# Reading a Nanobody Interface, Swap by Swap

Target, an HK97 gp10 family phage protein from Bacteria: MAKSRLKIKIEGADDVLRAFDRFDKASRENLRSTVRKNANALRKAIKNRAPVDSGNLRDSIAAKYDKDGLGADVGPTKPKGSHAHLLEFGTVKMPARPFITPSAEEQRPKYLDDVRKAVKGAIP

Starting binder, a nanobody (single-domain antibody): QVQLQESGGGLVQPGGSLRLSCAASGFTISDYLMRWYRQAPGEEREFVAFIYAKIDVDNYADSVKGRFTISRDNGKNTLYLQMNSLKPEDTAVYFCVAKKSGRPSSWGQGTQVTVSS

Folding the sequences together gives this model.
Amino acid sequence: MAKSRLKIKIEGADDVLRAFDRFDKASRENLRSTVRKNANALRKAIKNRAPVDSGNLRDSIAAKYDKDGLGADVGPTKPKGSHAHLLEFGTVKMPARPFITPSAEEQRPKYLDDVRKAVKGAIP
Amino acid sequence: QVQLQESGGGLVQPGGSLRLSCAASGFTISDYLMRWYRQAPGEEREFVAFIYAKIDVDNYADSVKGRFTISRDNGKNTLYLQMNSLKPEDTAVYFCVAKKSGRPSSWGQGTQVTVSS
């Protein structure tokens, strides 16, 4: 059964931190703040795009942060979000009404820009 | 196996320009944090510039900002350092350095730049 992901993972901040070796505590905190900012923005964008007639779905959209704060999963949660898959991808009888994927595509360049700003002063 | 080969060093007068190249093999430079370092005789290695294509960011040491430009050519898998307005204090061996998360840095052999009247 082919499955698509309904949660969007905000990631890569840890890889950036480790690649620079010499990241100080302030840079780590900036990356955590960047993850939180972008996860919240993505959550709001998904909620705003969710079909108006799906209040339970809209209410289910949440951000869940990794233990280190350098990543997050954003998307629908159970039980209120159980039908998100059908809306995102459609069915034989219902056209797709994507709300998660377009939100992620919109947020990706914003996240990249914020990560660049957070590391610009790092090094040496 | 990561390999780095610098070239383009030489003798140049103050105010002159040089372009250093670093040919990379065994990896794709756009996947790595790429850096230039330099070392003058009797001194510690000094950071010069970095470029990290994965997030499209570069930056420079204050001493070279505005005079040096780091760049890359993905088709040739080559890193560059364009050095303009060269000064005697820029005299050093210049090293290309590659870093991927979770691995030690890989260093090239270096190329000598001498800025003298």
């Amino acid at each position: 059964m082919a499955k698509s992901r309904l949660k969007i993972k905000i990631e890569g901040a840890d890889d950036v931190l480790r690649a620079f070796d010499r990241f100080d505590k302030a840079s780590r905190e900036n990356l955590r703040s960047t993850v939180r900012k972008n996860a919240n923005a993505l959550r709001k964008a998904i909620k705003n795009r969710a079909p108006v007639d799906s209040g339970n779905l809209r209410d289910s959209i949440a951000a869940k942060y990794d233990k280190d704060g350098l990543g997050a999963d954003v998307g629908p949660t159970k039980p209120k979000g159980s039908h998100a898959h059908l809306l995102e991808f459609g069915t034989v009888k219902m056209p797709a009404r994507p709300f998660i994927t377009p939100s992620a595509e919109e947020q990706r360049p914003k996240y990249l820009d914020d990560v660049r700003k957070a590391v610009k002063g790092a090094i040496p | 196996q990561v390999q780095l080969q610098e070239s383009g060093g030489g003798l140049v007068q103050p105010g002159g320009s040089l372009r250093l190249s670093c040919a990379a093999s065994g990896f794709t430079i756009s996947d790595y944090l790429m850096r230039w370092y330099r070392q003058a005789p009797g001194e510690e290695r000094e950071f010069v510039a970095f470029i990290y294509a994965k997030i499209d960011v570069d930056n420079y040491a204050d001493s070279v900002k505005g005079r040096f430009t780091i760049s890359r050519d993905n088709g040739k898998n080559t890193l560059y350092l364009q050095m303009n307005s060269l000064k005697p204090e820029d005299t050093a061996v210049y090293f290309c350095v590659a870093k991927k998360s979770g691995r030690p840095s890989s260093w090239g052999q270096g190329t000598q730049v001498t800025v003298s009247s």

Residues are numbered sequentially along each chain as shown. Structures and outcomes here are all computed: no laboratory affinity measurement supports any verdict on binding, so each one is a prediction.

The site on the target is built mainly from two helical stretches. One carries Ala13, Asp15, Val16, Arg18, Ala19 and Phe20; the other carries Arg108, Leu112, Val115, Arg116, Val119 and Lys120. Loop residues Glu11, Gly12, Ile123 and Pro124 lie at the edges. The surface is therefore greasy in places, with charges of both signs around it.

In the starting model, the binder's Leu33, Phe50 and Tyr52 lean on the target's Ala19 and Phe20 region, and Phe47 rests on Pro124. Ile55 and Val57 face the second helical stretch. The side chains of Arg35 and Asn59 hydrogen-bond to the backbone of Phe20 and Lys120, and Lys99 forms a salt bridge with Asp21.

Each mutant below is compared with the parent, the best design so far.

## 1. Tyrosine 52 to aspartate

What happens when an aromatic ring in CDR2 becomes a short, negatively charged side chain? In the parent, Tyr52 packs against the target's Val16, Ala19 and Phe20.

Result: this mutant is a far poorer predicted binder, and the parent stays. The model does not settle on a trustworthy placement, so no new contacts can be read. Probably the loss of the ring matters, since aspartate offers a charge where the neighbours are nonpolar.

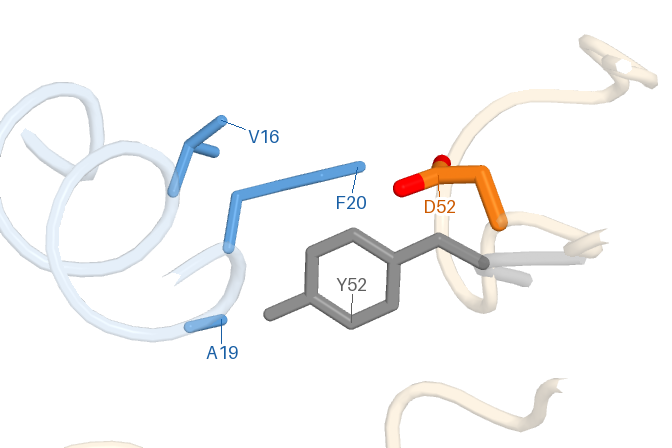
Tyrosine 52 to aspartate, laid onto the parent's pose, near target Val16, Ala19 and Phe20; old side chain gray, new one orange, target residues blue. Throughout, dashed lines are the polar contacts of just the one model drawn; the text follows the consensus of the predictions, so the two can differ.

## 2. Serine 105 to proline

Does a rigid residue matter near the end of CDR3? Ser105 makes only a glancing contact with the target's Asp21.

Result: the mutant is about as good a predicted binder as the parent, which is kept. Pro105 has no lasting contact with the target, while the binder's Arg35 gains a salt bridge with Asp21. The likely reason for so little change is that position 105 contributes little to begin with.

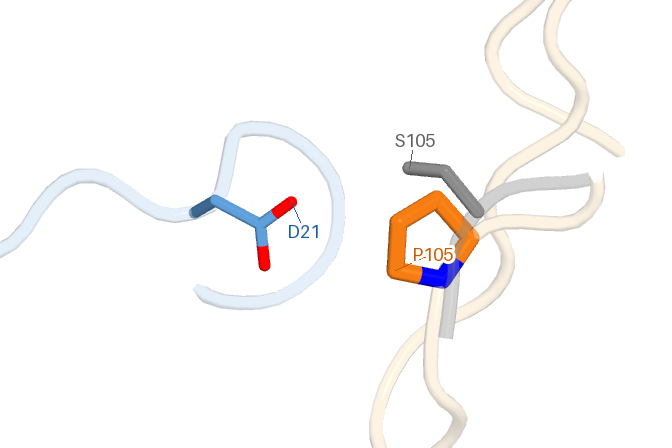
Serine 105 to proline, with target Asp21.

## 3. Asparagine 59 to tyrosine

Can a large aromatic side chain replace a small polar one at the end of CDR2? The Asn59 side chain hydrogen-bonds to the backbone of the target's Lys120.

Result: the mutant is a better predicted binder and becomes the new parent. Tyr59 gives up that hydrogen bond but packs on Arg116, Lys120 and Ile123. Elsewhere, Leu33 now reaches Val16, Ile55 reaches Glu11, and Lys54 forms a salt bridge with Asp15. The broader contact surface of the ring plausibly outweighs the lost bond.

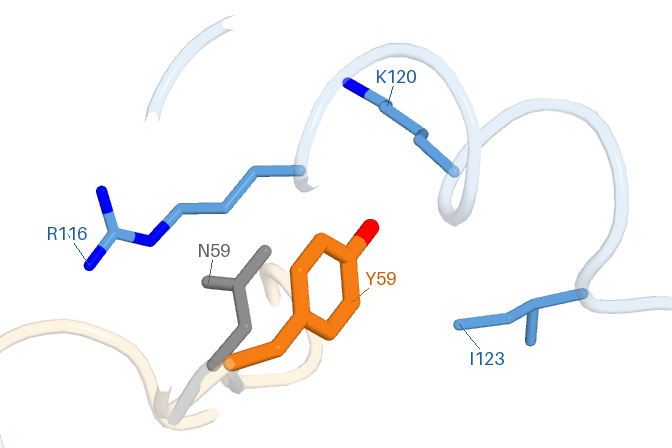
Asparagine 59 to tyrosine, the old binder laid onto the new pose, with target Arg116, Lys120 and Ile123.

## 4. Lysine 99 to isoleucine

Would a nonpolar side chain suit CDR3 at position 99? In the current parent, Lys99 packs on the target's Ala19; the starting model also paired it with Asp21.

Result: a far poorer predicted binder, so the parent stays. The modelled placement is too uncertain to give contacts for Ile99. Losing the positive charge near Asp21 may contribute, though the parent's own contacts do not show that pairing.

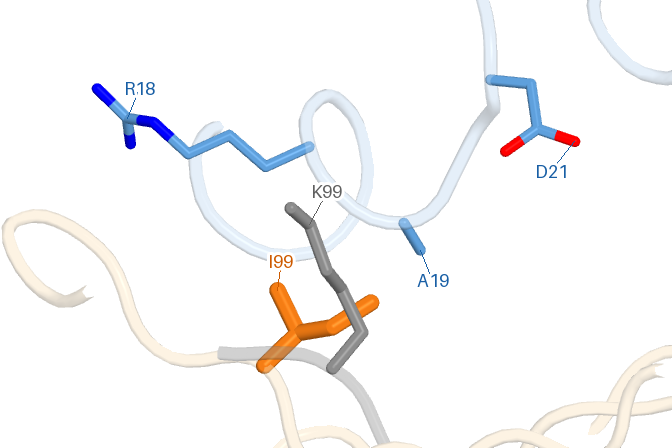
Lysine 99 to isoleucine, with target Arg18, Ala19 and Asp21.

## 5. Leucine 33 to lysine, with valine 57 to alanine

What if CDR1 gains a charge while CDR2 loses some bulk? Leu33 packs on the target's Val16 and Ala19, and Val57 on Leu112 and Arg116.

Result: the double mutant is a far poorer predicted binder, and neither swap is carried forward. No dependable pose emerges for either new residue. A charge set against Val16 and Ala19 and a smaller side chain at 57 could both cost contact, but the pair was tested only together, so the blame cannot be divided.

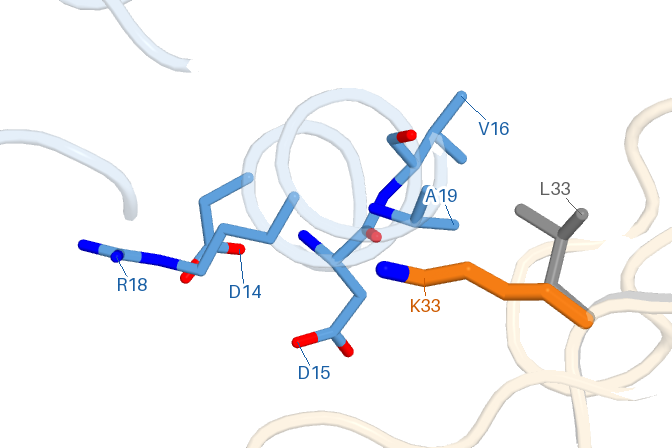
Leucine 33 to lysine, laid onto the parent's pose, with target Asp14, Asp15, Val16, Arg18 and Ala19.

## 6. Phenylalanine 50 to isoleucine

Is any greasy side chain enough at position 50 in CDR2, or does the ring count? Phe50 packs on the target's Val16, Phe20 and Val119.

Result: the predicted binding is far poorer, and the parent is retained. The mutant's placement cannot be trusted in detail. Since isoleucine is also nonpolar, the likely loss is the size and flat face of the aromatic ring.

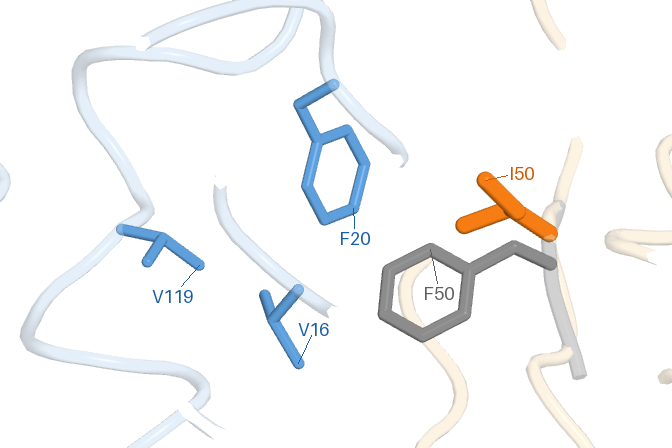
Phenylalanine 50 to isoleucine, with target Val16, Phe20 and Val119.

## 7. Glycine 102 to serine

Does a small polar side chain help at a CDR3 position that has none? Gly102 has no lasting contact with the target.

Result: the mutant is a better predicted binder and takes over as the parent. Ser102 only grazes the target's Arg18, and the binder's Arg35 now packs on Ala19. These changes are too slight to explain the gain with any confidence.

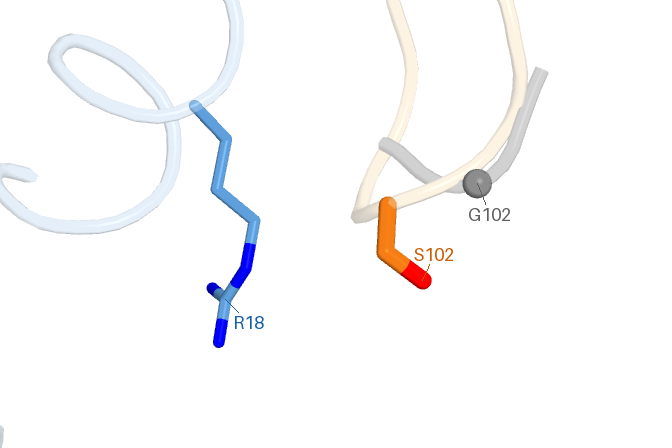
Glycine 102 to serine, with target Arg18.

## 8. Isoleucine 55 to leucine

How much can depend on the shape of a greasy side chain when its size is unchanged? Ile55, in CDR2, packs on the target's Glu11, Gly12 and Val115.

Result: a far poorer predicted binder; the parent keeps isoleucine. The model offers no reliable pose for Leu55. The two side chains are so alike chemically that the contacts do not account for so large a drop.

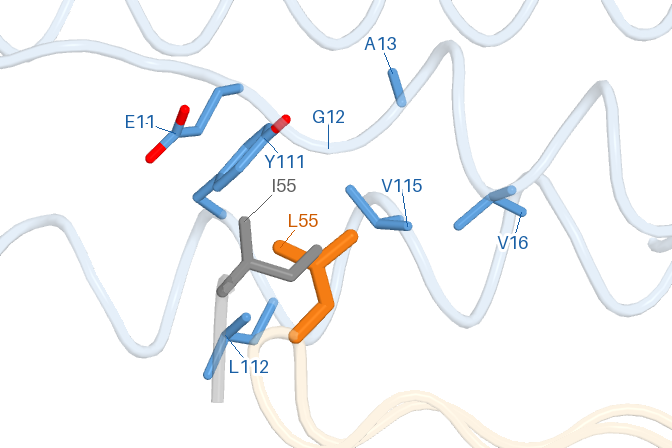
Isoleucine 55 to leucine, with target Glu11, Gly12, Ala13, Val16, Tyr111, Leu112 and Val115.

## 9. Isoleucine 55 to leucine, with valine 57 to tryptophan

Does the same leucine behave differently beside a large aromatic neighbour? Ile55 still packs on Glu11, Gly12 and Val115, and Val57 on Leu112 and Arg116.

Result: the pair makes a better predicted binder, and both swaps enter the new parent. Leu55 packs on Gly12 and Ala13, and its backbone hydrogen-bonds to Arg116. Trp57 spreads over Arg116, Val119, Lys120 and Ile123. The backbones of Asp56 and Ser101 gain bonds to Arg116 and Asp15, while Lys54 loses its salt bridge with Asp15, Phe50 its contact with Val16, and Asp58 a backbone bond to Arg116. Because leucine alone did poorly, the gain appears to depend on tryptophan's large ring system, although tryptophan was not tried alone.

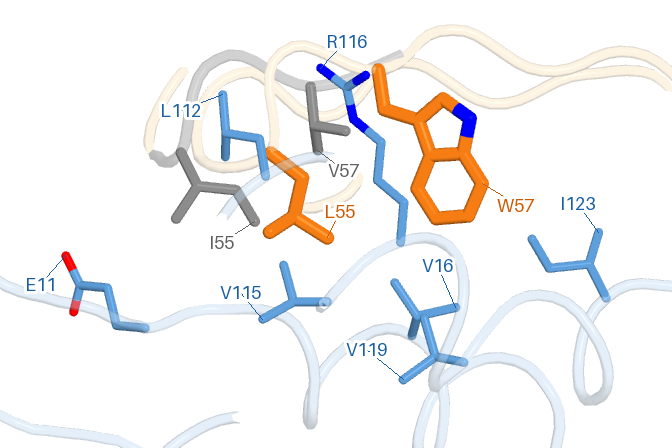
Isoleucine 55 to leucine with valine 57 to tryptophan, with target Glu11, Val16, Leu112, Val115, Arg116, Val119 and Ile123.

## 10. Serine 101 to isoleucine

Can a greasy side chain serve in CDR3 beside an acidic residue? The backbone of Ser101 hydrogen-bonds to the target's Asp15.

Result: the mutant is a poorer predicted binder, and the parent stands. Ile101 packs on Asp15, but the backbone bond is gone. A nonpolar side chain is probably a weak substitute for that polar contact.

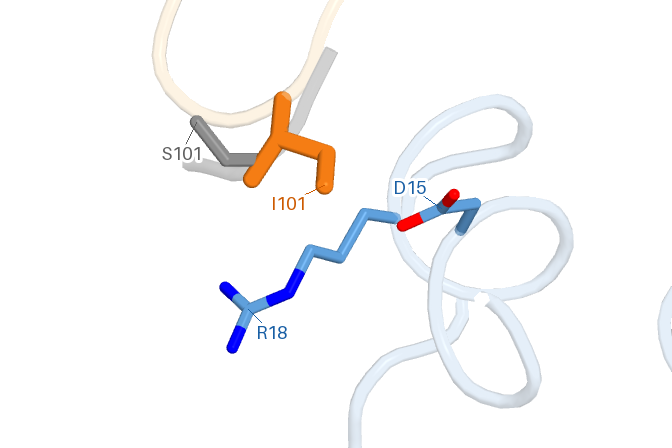
Serine 101 to isoleucine, with target Asp15 and Arg18.

## 11. Aspartate 56 to leucine

What is a negative charge worth in CDR2, facing target arginines? Asp56 forms a salt bridge with Arg108, and its backbone hydrogen-bonds to Arg116.

Result: with leucine here the design is a poorer predicted binder, so the swap is dropped. Leu56 keeps the backbone bond and packs on Leu112, but it cannot pair with Arg108. That missing charge pair is the likely cost.

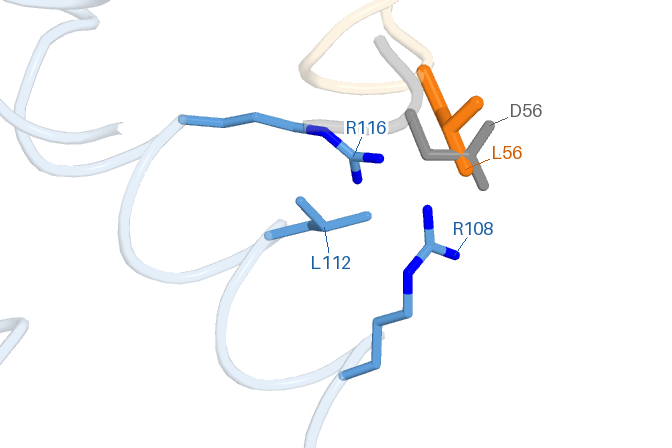
Aspartate 56 to leucine, with target Arg108, Leu112 and Arg116.

## 12. Tyrosine 59 to isoleucine, with serine 102 to threonine

Can position 59 do without its ring while position 102 gains a methyl group? Tyr59 packs on the target's Lys120 and Ile123; Ser102 grazes Arg18.

Result: together the swaps give a far poorer predicted binder, and the parent is unchanged. Ile59 touches Arg116 instead, and Thr102 still only grazes Arg18. The whole binder shifts: Arg35 loses Phe20, and Phe50 trades Ile123 for Ala19. Loss of the ring at 59 is a reasonable suspect, but the two swaps were not separated.

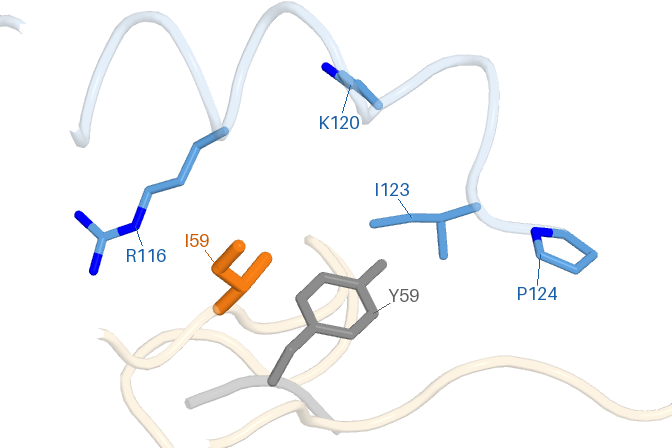
Tyrosine 59 to isoleucine, with target Arg116, Lys120, Ile123 and Pro124.

## 13. Arginine 35 to tryptophan

Is packing alone enough at position 35 in CDR1? The Arg35 side chain packs on the target's Ala19 and Phe20 and hydrogen-bonds to the backbone of Ala19.

Result: a poorer predicted binder, and arginine stays. Trp35 still packs on both residues but lacks the hydrogen bond, which probably explains the decline.

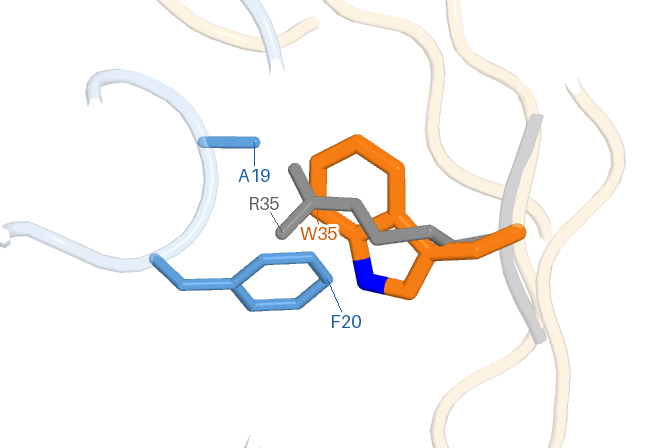
Arginine 35 to tryptophan, with target Ala19 and Phe20.

## 14. Lysine 99 to tyrosine

If isoleucine does not suit position 99, might an aromatic residue? Lys99 packs on the target's Arg18 and Ala19.

Result: the mutant is a far poorer predicted binder, and lysine is kept. Tyr99 holds on to Ala19 only. Further away, Leu55 loses Ala13 and its backbone bond to Arg116, and Phe47 loses Phe20. Both replacements at 99 lack lysine's positive charge, which may be the common thread, though no salt bridge appears in this parent.

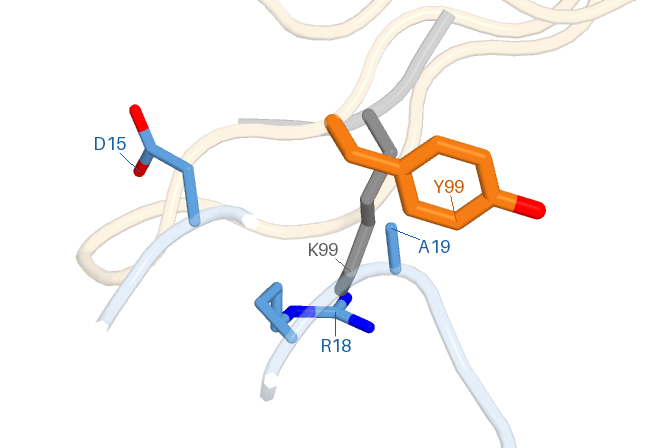
Lysine 99 to tyrosine, with target Asp15, Arg18 and Ala19.

## 15. Leucine 55 to arginine

Will position 55 accept a long, charged side chain? Leu55 packs on the target's Gly12 and Ala13, with its backbone bonded to Arg116.

Result: this is a far poorer predicted binder, and the parent keeps leucine. The modelled pose is too unsure to read. A positive charge probably fits poorly where leucine made nonpolar contacts, with Arg108 and Arg116 in the same region.

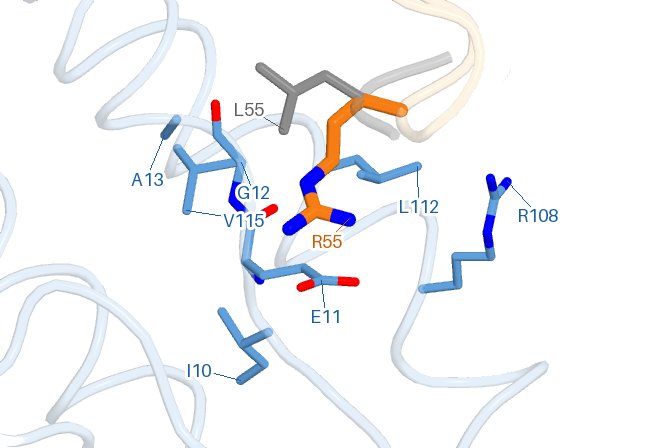
Leucine 55 to arginine, laid onto the parent's pose, with target Ile10, Glu11, Gly12, Ala13, Arg108, Leu112 and Val115.

## The final design

The best design carries tyrosine 59, serine 102, leucine 55 and tryptophan 57, and is a far better predicted binder than the starting one: QVQLQESGGGLVQPGGSLRLSCAASGFTISDYLMRWYRQAPGEEREFVAFIYAKLDWDYYADSVKGRFTISRDNGKNTLYLQMNSLKPEDTAVYFCVAKKSSRPSSWGQGTQVTVSS

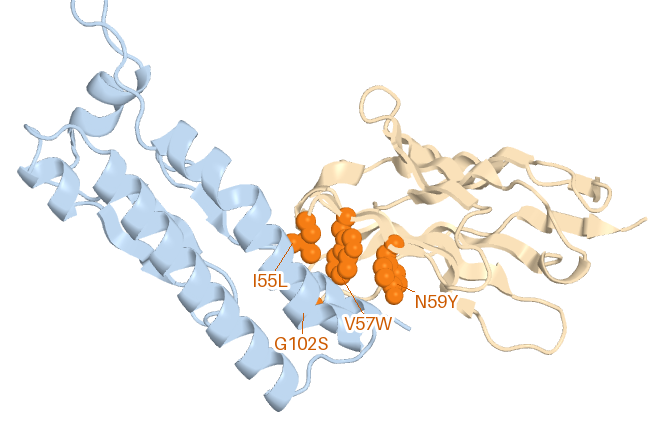
The whole final complex, target pale blue and binder pale orange, with the side chains that differ from the start as orange spheres.

## What this target wants from a binder

The predictions favor broad aromatic contact backed by a few well-placed polar groups. In CDR2, keep phenylalanine at 50 and tyrosine at 52. Tyrosine at 59 is favored over asparagine, and tryptophan at 57 works alongside leucine at 55; together, these two rings cover Arg116, Lys120 and Ile123. Treat 55 and 57 as a pair, since leucine at 55 did poorly without the tryptophan.

Around that surface, the predictions favor arginine at 35 for its bond to the target's backbone, aspartate at 56 to meet Arg108, and lysine at 99. Serine suits 101, beside Asp15, and is preferred to glycine at 102, for reasons the contacts leave open. Position 105 seems tolerant.

What to avoid is aspartate at 52, arginine at 55, and nonpolar replacements for the polar residues at 35, 56, 99 and 101. Lysine at 33 and isoleucine at 59 also look risky, but each was tested only alongside another swap, so those cautions are weaker.